# Designing a minibinder for Lsr2, swap by swap

The target is the nucleoid-associated protein Lsr2: MAQKVKIILVDDLDEGEADETVRFALDGVSYEMDLSTANASKLRDALEPFVAKARKTSSGRASRGRAAAGRNQDSAQIRQWARENGYTVNSRGRIQAEIQEAYQKANS

The starting minibinder: SPEERAERDLRMVLAAAAYFLIGIRNIENDRAVRRARRGMLRRIREAGPDSEAGRAIRRLLDMFLEVVRRRRAAQ

Predicted complex (target, then binder):
């Protein structure tokens, strides 16, 4: 049996139909809104001049071969979470794949 | 430096956007709405009301207050 499923996003400002999700982060906290194209443009117009001037951290975070310096901060966060959740973790070195996978599932 | 000013301005505008979103998500809570309004006003003052950042935050605040007005009138 085949079904068509239609998903309709609701605009967070006016409860009409939304066309996109706008996301930003500040100080490690992520925010997002579902917005119509018109309302998304209003939000972006307020931010865009400042985004254009700011220094961007490039796609280096998307690389799986990231230099060790960036990895240390992520590893500390994962180790702290693992200790709080009953896992045995090393104080330094590589975090076990099992623990990384559990972290992702719990914090997604 | 110009780079430091640009980063400061972006942080101010994003902080105001965060107040905006948090206020919208808690729109039925008067205390939360007032906190969001005050947060955006403080950022306008800190940026300078006539600055580019201050004017951008003012636009966010005006949009926020209009949404609050409409949502409460519909109840």
């Amino acid at each position: 049996m085949a079904q068509k499923v239609k998903i309709i996003l609701v605009d967070d400002l006016d409860e009409g139909e939304a066309d996109e999700t706008v996301r930003f982060a500040l100080d490690g906290v992520s925010y997002e809104m579902d917005l119509s194209t018109a309302n998304a443009s209003k939000l972006r117009d307020a931010l865009e001049p400042f985004v254009a001037k700011a220094r961007k951290t490039s796609s280096g975070r998307a690389s799986r071969g990231r230099a060790a310096a960036g990895r240390n901060q992520d590893s500390a966060q994962i180790r702290q979470w693992a200790r709080e959740n009953g896992y045995t973790v090393n104080s330094r070195g590589r975090i076990q794949a099992e623990i990384q996978e559990a972290y992702q599932k719990a914090n997604s | 430096s110009p780079e430091e000013r640009a980063e400061r301005d972006l942080r101010m505008v994003l902080a105001a956007a965060a107040y905006f979103l948090i206020g919208i998500r808690n729109i039925e809570n008067d205390r939360a709405v007032r906190r969001a309004r005050r947060g955006m006003l403080r950022r306008i003052r800190e940026a300078g009301p006539d600055s580019e950042a201050g004017r951008a935050i003012r636009r966010l605040l005006d949009m926020f207050l209009e949404v609050v007005r409409r949502r409460r009138a519909a109840q």

All structures and binding changes described here are computer predictions, not lab measurements.

## Variant 1

The binder takes L10Y, A15Q and L60W. L10 packs against target F50 and V51, A15 grazes target L26, and L60 rests on target A46.

The modelled interaction gets far weaker, leaving no reliable pose. All three side chains grow, so crowding is a plausible cause.

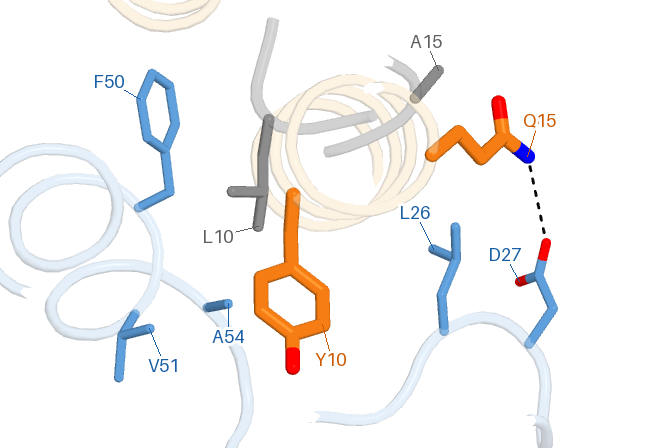
L10Y and A15Q near target L26, F50 and V51, with old side chains gray, new ones orange and target residues blue. Only one of the repeated predictions is pictured each time, with dashes for its possible hydrogen bonds; a bond that most other predictions lack is treated as absent in the text.

## Variant 2

E7Q and R71Q replace the binder's salt-bridge partners for target R55 and E15. L14R replaces a leucine nestled among target F24, L26 and L47.

This scores far below the starting design, and the binder's placement becomes uncertain. Putting a charge among oily side chains is probably costly, though losing the salt bridges may matter too.

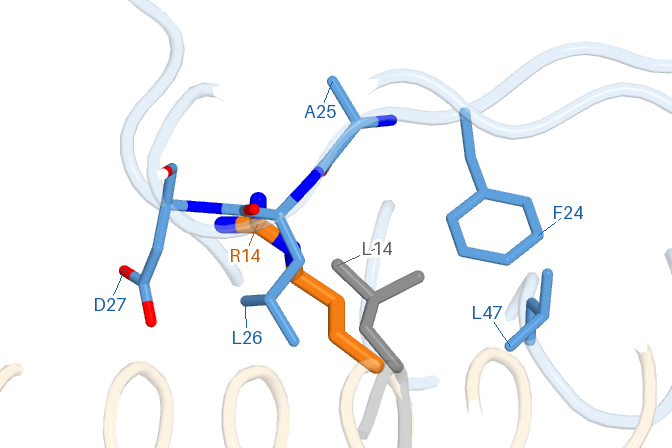
L14R beside target F24, L26 and L47, with the variant laid onto the earlier design's pose.

## Variant 3

The swaps are F20M, E28G and V67A. Binder F20 touches target L13 and M33, V67 also meets that leucine, and loop residue E28 has no lasting target contact.

The modelled interaction gets stronger, and all three carry forward in a new running best. M20 and A67 keep the same partners, while binder A6 gains target A54. Slimmer side chains may let the helices settle more comfortably.

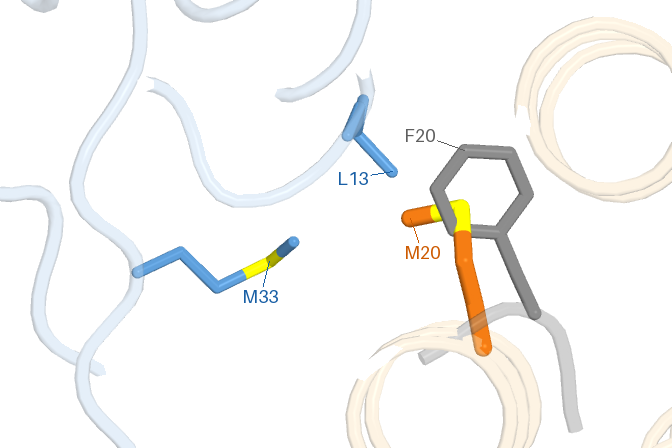
F20M next to target L13 and M33.

## Variant 4

R11M replaces a binder arginine that touches target L26 and pairs with D27. V13A trims a valine lying against target L47 and F50.

The variant scores level with the running best, which stays. M11 keeps the leucine contact without the salt bridge, and A13 only brushes target L47. Neither loss appears critical.

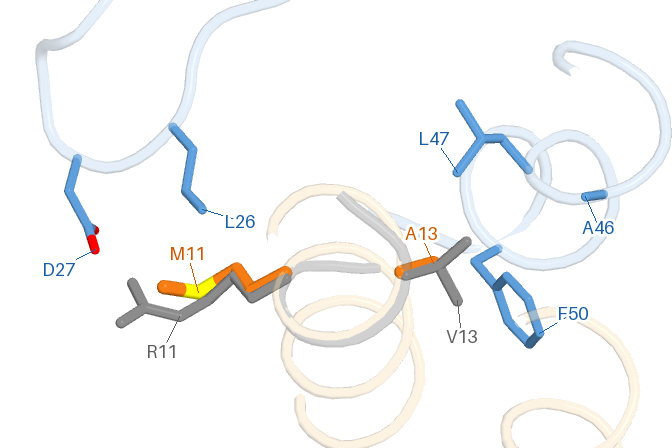
R11M and V13A facing target L26, D27, L47 and F50.

## Variant 5

Next come E52T and R59E. Binder E52 lies on target F50 and forms a salt bridge with K53, while R59 skims target D45 and A46.

The modelled interaction weakens. T52 still touches the phenylalanine but cannot form the bridge, and E59 puts negative charge near an acidic target residue. Either could be responsible.

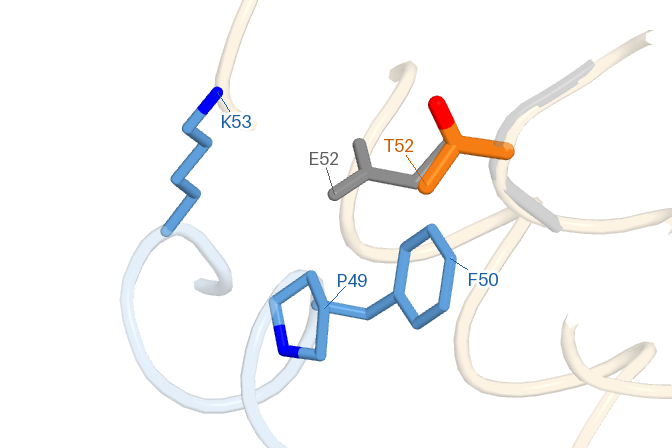
E52T beside target P49, F50 and K53.

## Variant 6

This variant combines E3Q, L21V and I24V. Binder E3 contacts target R55, L21 sits on target Y31 and M33, and I24 meets target D12 and L13.

It scores above the running best and takes its place. Q3 now touches target T57, V21 adds target F24, and V24 meets target D12 and M33. Binder I22 also packs against target Y31. Shorter side chains may sit more snugly on the target's strands, though no swap is tested alone.

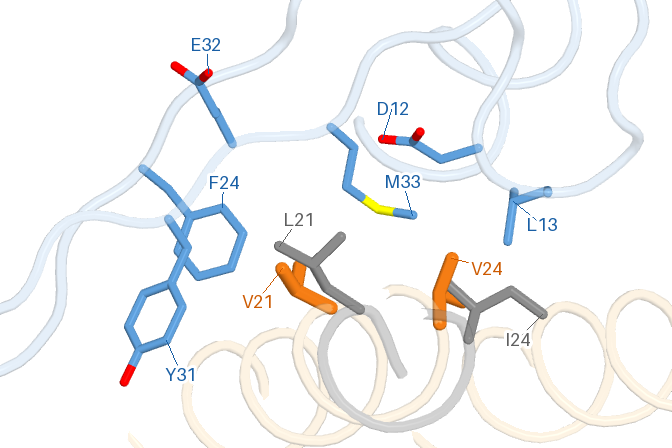
L21V and I24V with target D12, L13, F24, Y31 and M33.

## Variant 7

The binder gets E7Q, D9N and M63F. E7 hardly reaches target T57, D9 lies against target F50, and M63 against target K42.

The result scores below the running best. Q7 meets target A54, N9 keeps its partner, and F63 adds target L13. These contacts do not explain the drop.

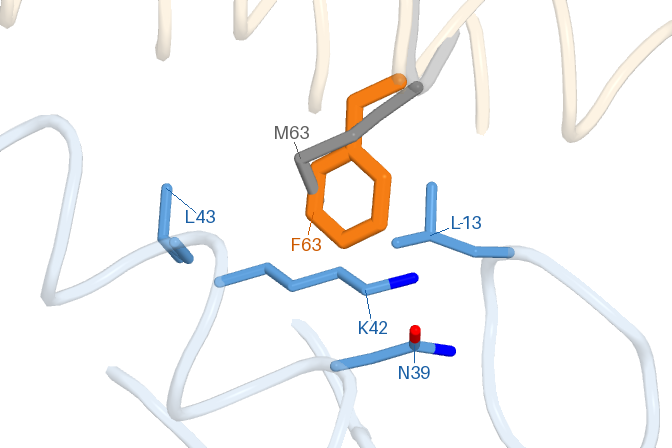
M63F among target L13, N39, K42 and L43.

## Variant 8

L14F, A17L and A67W all add bulk. Binder L14 touches target F24, L26 and L47, A17 faces the same phenylalanine, and A67 rests on target L13.

The modelled interaction is much weaker, with no dependable pose. The swaps preserve hydrophobic character, so shape is the likelier problem: an alanine that already reaches the target leaves little room to grow.

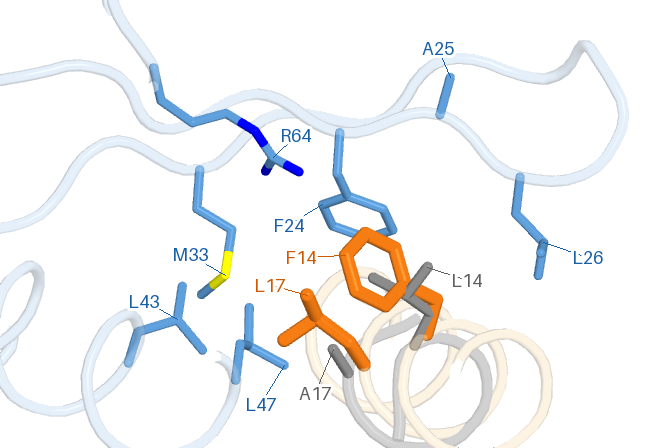
L14F and A17L near target F24, L26, M33 and L47.

## Variant 9

R11Y changes the binder's salt-bridge partner for target D27. V21M lengthens the valine on target F24, Y31 and M33.

The pair scores below the running best. Yet Y11 hydrogen-bonds to target D27 and touches L26, while M21 adds target E32. Flexible methionine may fit less well than compact valine, but the contacts offer no clear cause.

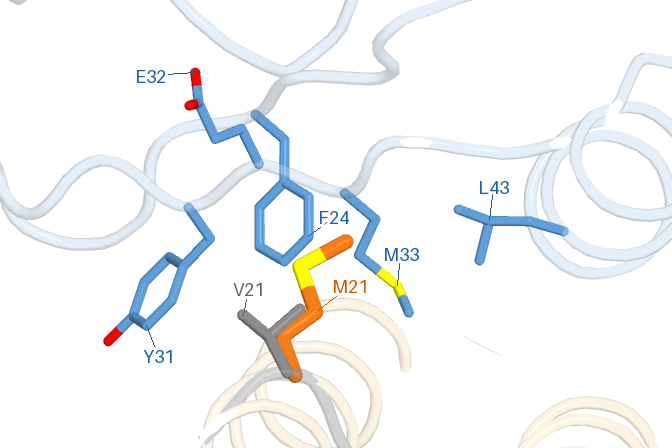
V21M against target F24, Y31, E32 and M33.

## Variant 10

Here L14R joins A18V and M20F. Binder L14 sits among target F24, L26 and L47, A18 touches target Y31, and M20 touches target M33.

The modelled interaction gets weaker. V18 gains target F24 and L26, and F20 gains target L13, but R14 merely skims the leucine's old partners. Arginine probably cannot replace that hydrophobic packing.

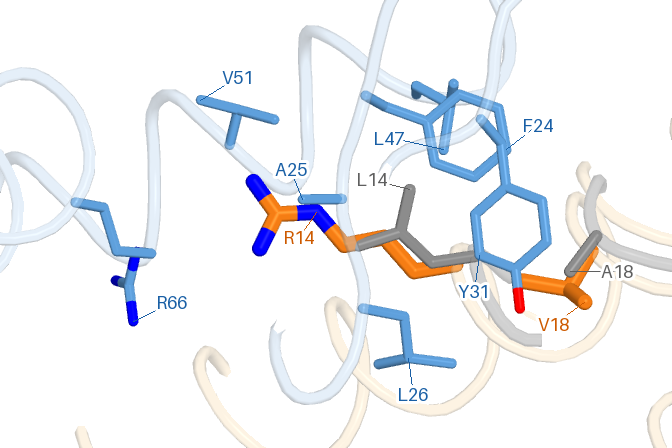
L14R and A18V around target F24, L26, Y31 and L47.

## Variant 11

The swaps are R11S, M40F and M63W. Binder R11 pairs with target D27, M40 in the second helix has no regular target contact, and M63 leans on target K42.

The predicted interaction is essentially unchanged, so the running best stays. S11 drops the salt bridge, and F40 stays off the interface. W63 spreads across target L13, N39, K42 and L43, a gain perhaps offset by binder V24 and L60 losing contacts.

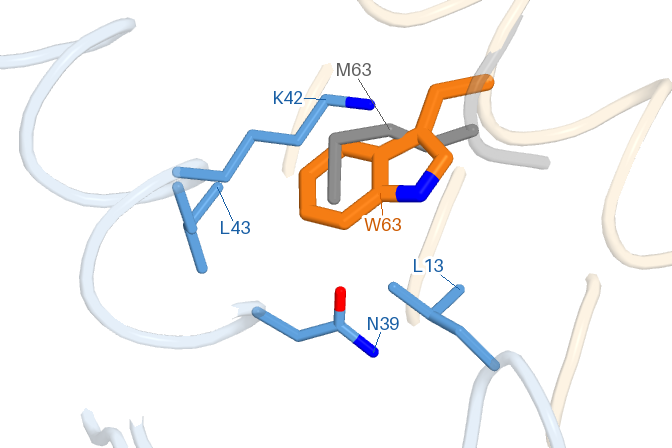
M63W with target L13, N39, K42 and L43.

## Variant 12

R11A and R59A remove two binder arginines, the first paired with target D27 and the second grazing target D45 and A46.

This scores about even with the running best and is not kept. A11 just brushes target L26, and A59 loses touch. The bridge to target D27 again looks dispensable, perhaps because water competes for exposed charges.

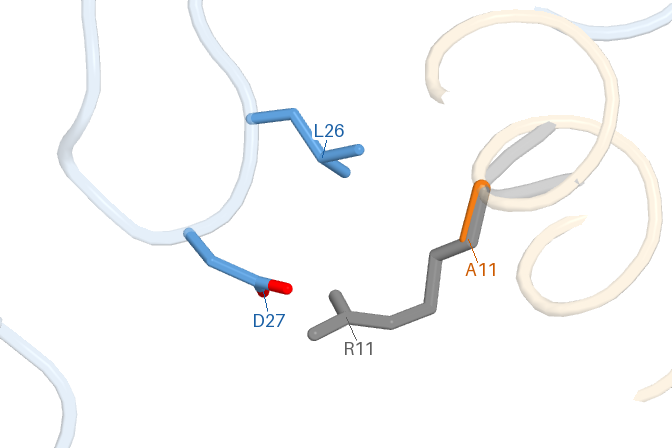
R11A beside target L26 and D27.

## Variant 13

A56E changes a binder alanine resting on target A46 and F50. R59M replaces the arginine lightly touching target D45 and A46.

The modelled interaction holds steady, as does the running best. E56 keeps both partners, and M59 makes no lasting contact. Position 56 may be open enough for glutamate's charge to reach water.

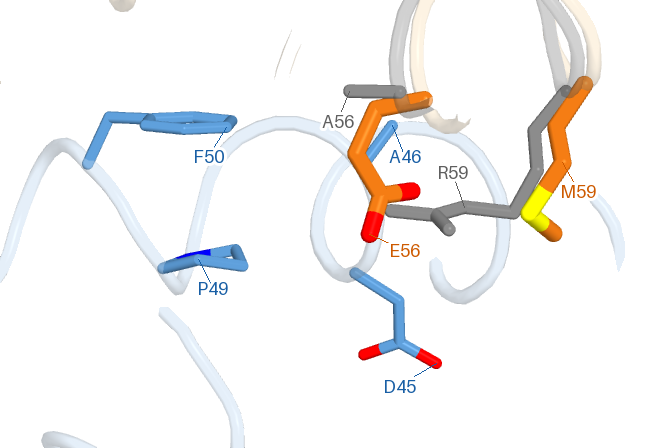
A56E and R59M near target D45, A46 and F50.

## Variant 14

The binder takes D9A, V13I and A17R. D9 touches target F50, V13 touches target L47 and F50, and A17 faces target F24.

The variant falls far below the running best and has no trustworthy pose. A17R is a natural suspect, placing a long, charged side chain where a methyl group meets a ring, but the other swaps may contribute.

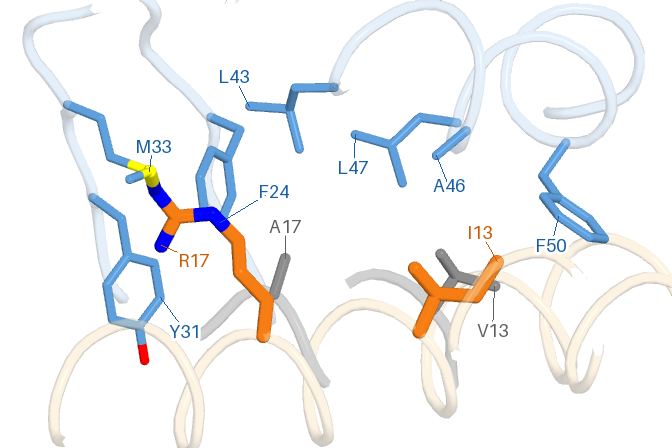
V13I and A17R facing target F24, L47 and F50.

## Variant 15

L10Y, I22W and E52W bring in aromatic rings. Binder L10 packs against target F50 and V51, I22 against target Y31, and E52 touches target F50 while pairing with K53.

The modelled interaction weakens. Y10 loses target V51, W22 leaves the interface, and W52 trades the salt bridge for contact with target P49. The rings seem to match this surface less well than the residues they replace.

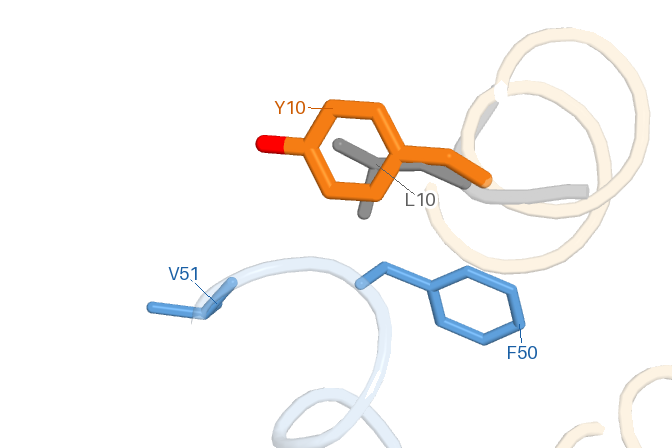
L10Y by target F50 and V51, with the old binder laid onto the new pose.

## Variant 16

V13I, V21I and A53S each add one heavy atom. Binder V13 meets target L47 and F50, V21 meets target F24, Y31 and M33, and A53 meets target F50.

This scores far below the running best. All three keep their partners, and although binder I22 loses target Y31, that hardly explains so large a drop. Tight packing may leave little tolerance for extra atoms.

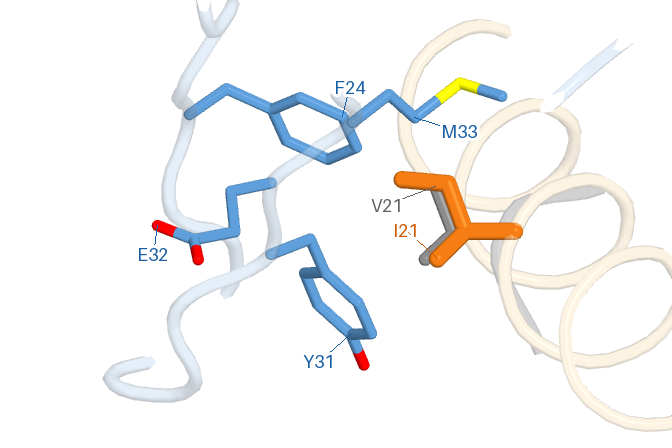
V21I among target F24, Y31 and M33.

## Variant 17

M20Y is paired with V21I. Both old binder residues touch target M33, and V21 also contacts target F24 and Y31.

The modelled interaction gets far weaker, and no convincing pose emerges. V21I has now featured in two steep drops, which suggests isoleucine fits poorly here, although it has company both times.

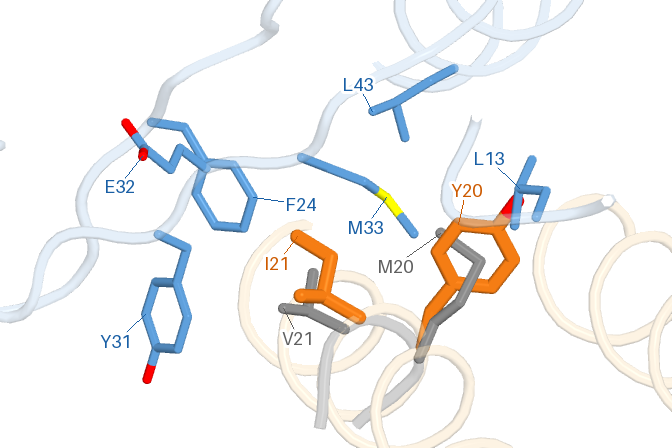
M20Y and V21I near target L13, F24, Y31 and M33.

## Variant 18

V21L restores the original leucine where binder V21 touches target F24, Y31 and M33. R71E reverses the charge of a binder residue that pairs with target E15 and hydrogen-bonds to the backbone of D12.

The variant scores below the running best. L21 loses target F24, and E71 sits close to the negative target E15. Poorer packing and charge repulsion are both plausible.

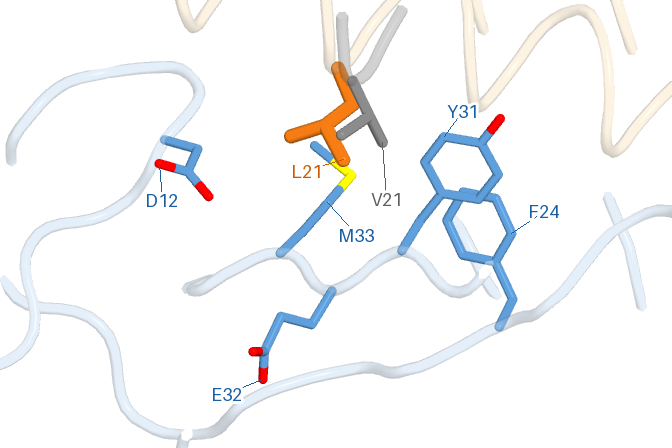
V21L beside target F24, Y31 and M33.

## Variant 19

R59F and R71L make two binder arginines hydrophobic. R59 only grazes target D45 and A46, while R71 bonds to target E15 and the backbone of D12.

The modelled interaction gets stronger, making this the running best. F59 packs against target K42 and A46, and L71 lies along target L13, D14 and E15. New packing seems to outweigh the lost polar bonds, though the two swaps cannot be separated.

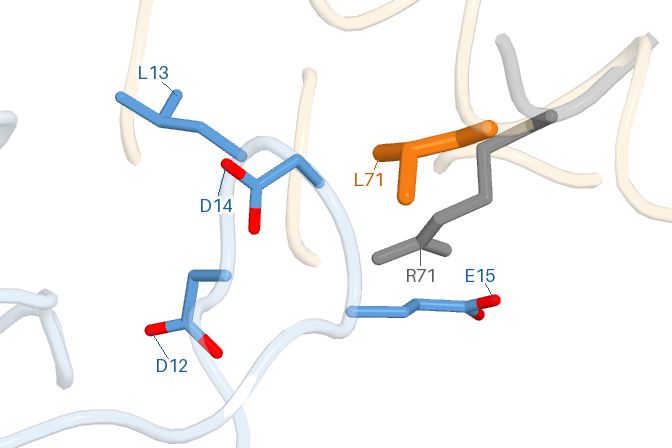
R71L along target D12, L13, D14 and E15.

## What Lsr2 wants from a binder

Variant 19 is the best design overall, with a confidently predicted interface that scores far above the start. It carries E3Q, F20M, L21V, I24V, E28G, R59F, V67A and R71L.

Its sequence: SPQERAERDLRMVLAAAAYMVIGVRNIGNDRAVRRARRGMLRRIREAGPDSEAGRAIRFLLDMFLEAVRRLRAAQ

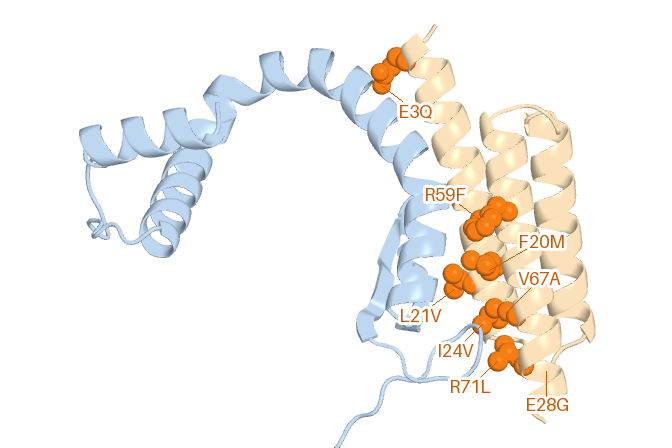
The final complex, with the target pale blue, the binder pale orange and side chains that differ from the start as orange spheres.

The predictions favor compact hydrophobic side chains along the binder's first helix. L10 covers target F50 and V51, and L14 sits among target F24, L26 and L47. Small residues suit the target's strands, with A17 on F24 and V21 across F24, Y31 and M33.

On the binder's third helix, they favor A53 against target F50, F59 over target K42 and A46, and A67 and L71 by the loop around target L13. Binder E52 looks worth keeping for its salt bridge to target K53, since both variants replacing it score lower. Binder positions 11 and 56 appear more forgiving.

Because swaps come in groups, the warnings are inferences too. The predictions argue against arginine at binder position 14, tyrosine at 10, isoleucine at 13, anything larger than alanine at 17 or valine at 21, and new negative charges near target E15 or D45. Close fit appears to count for more than extra bulk or extra contacts.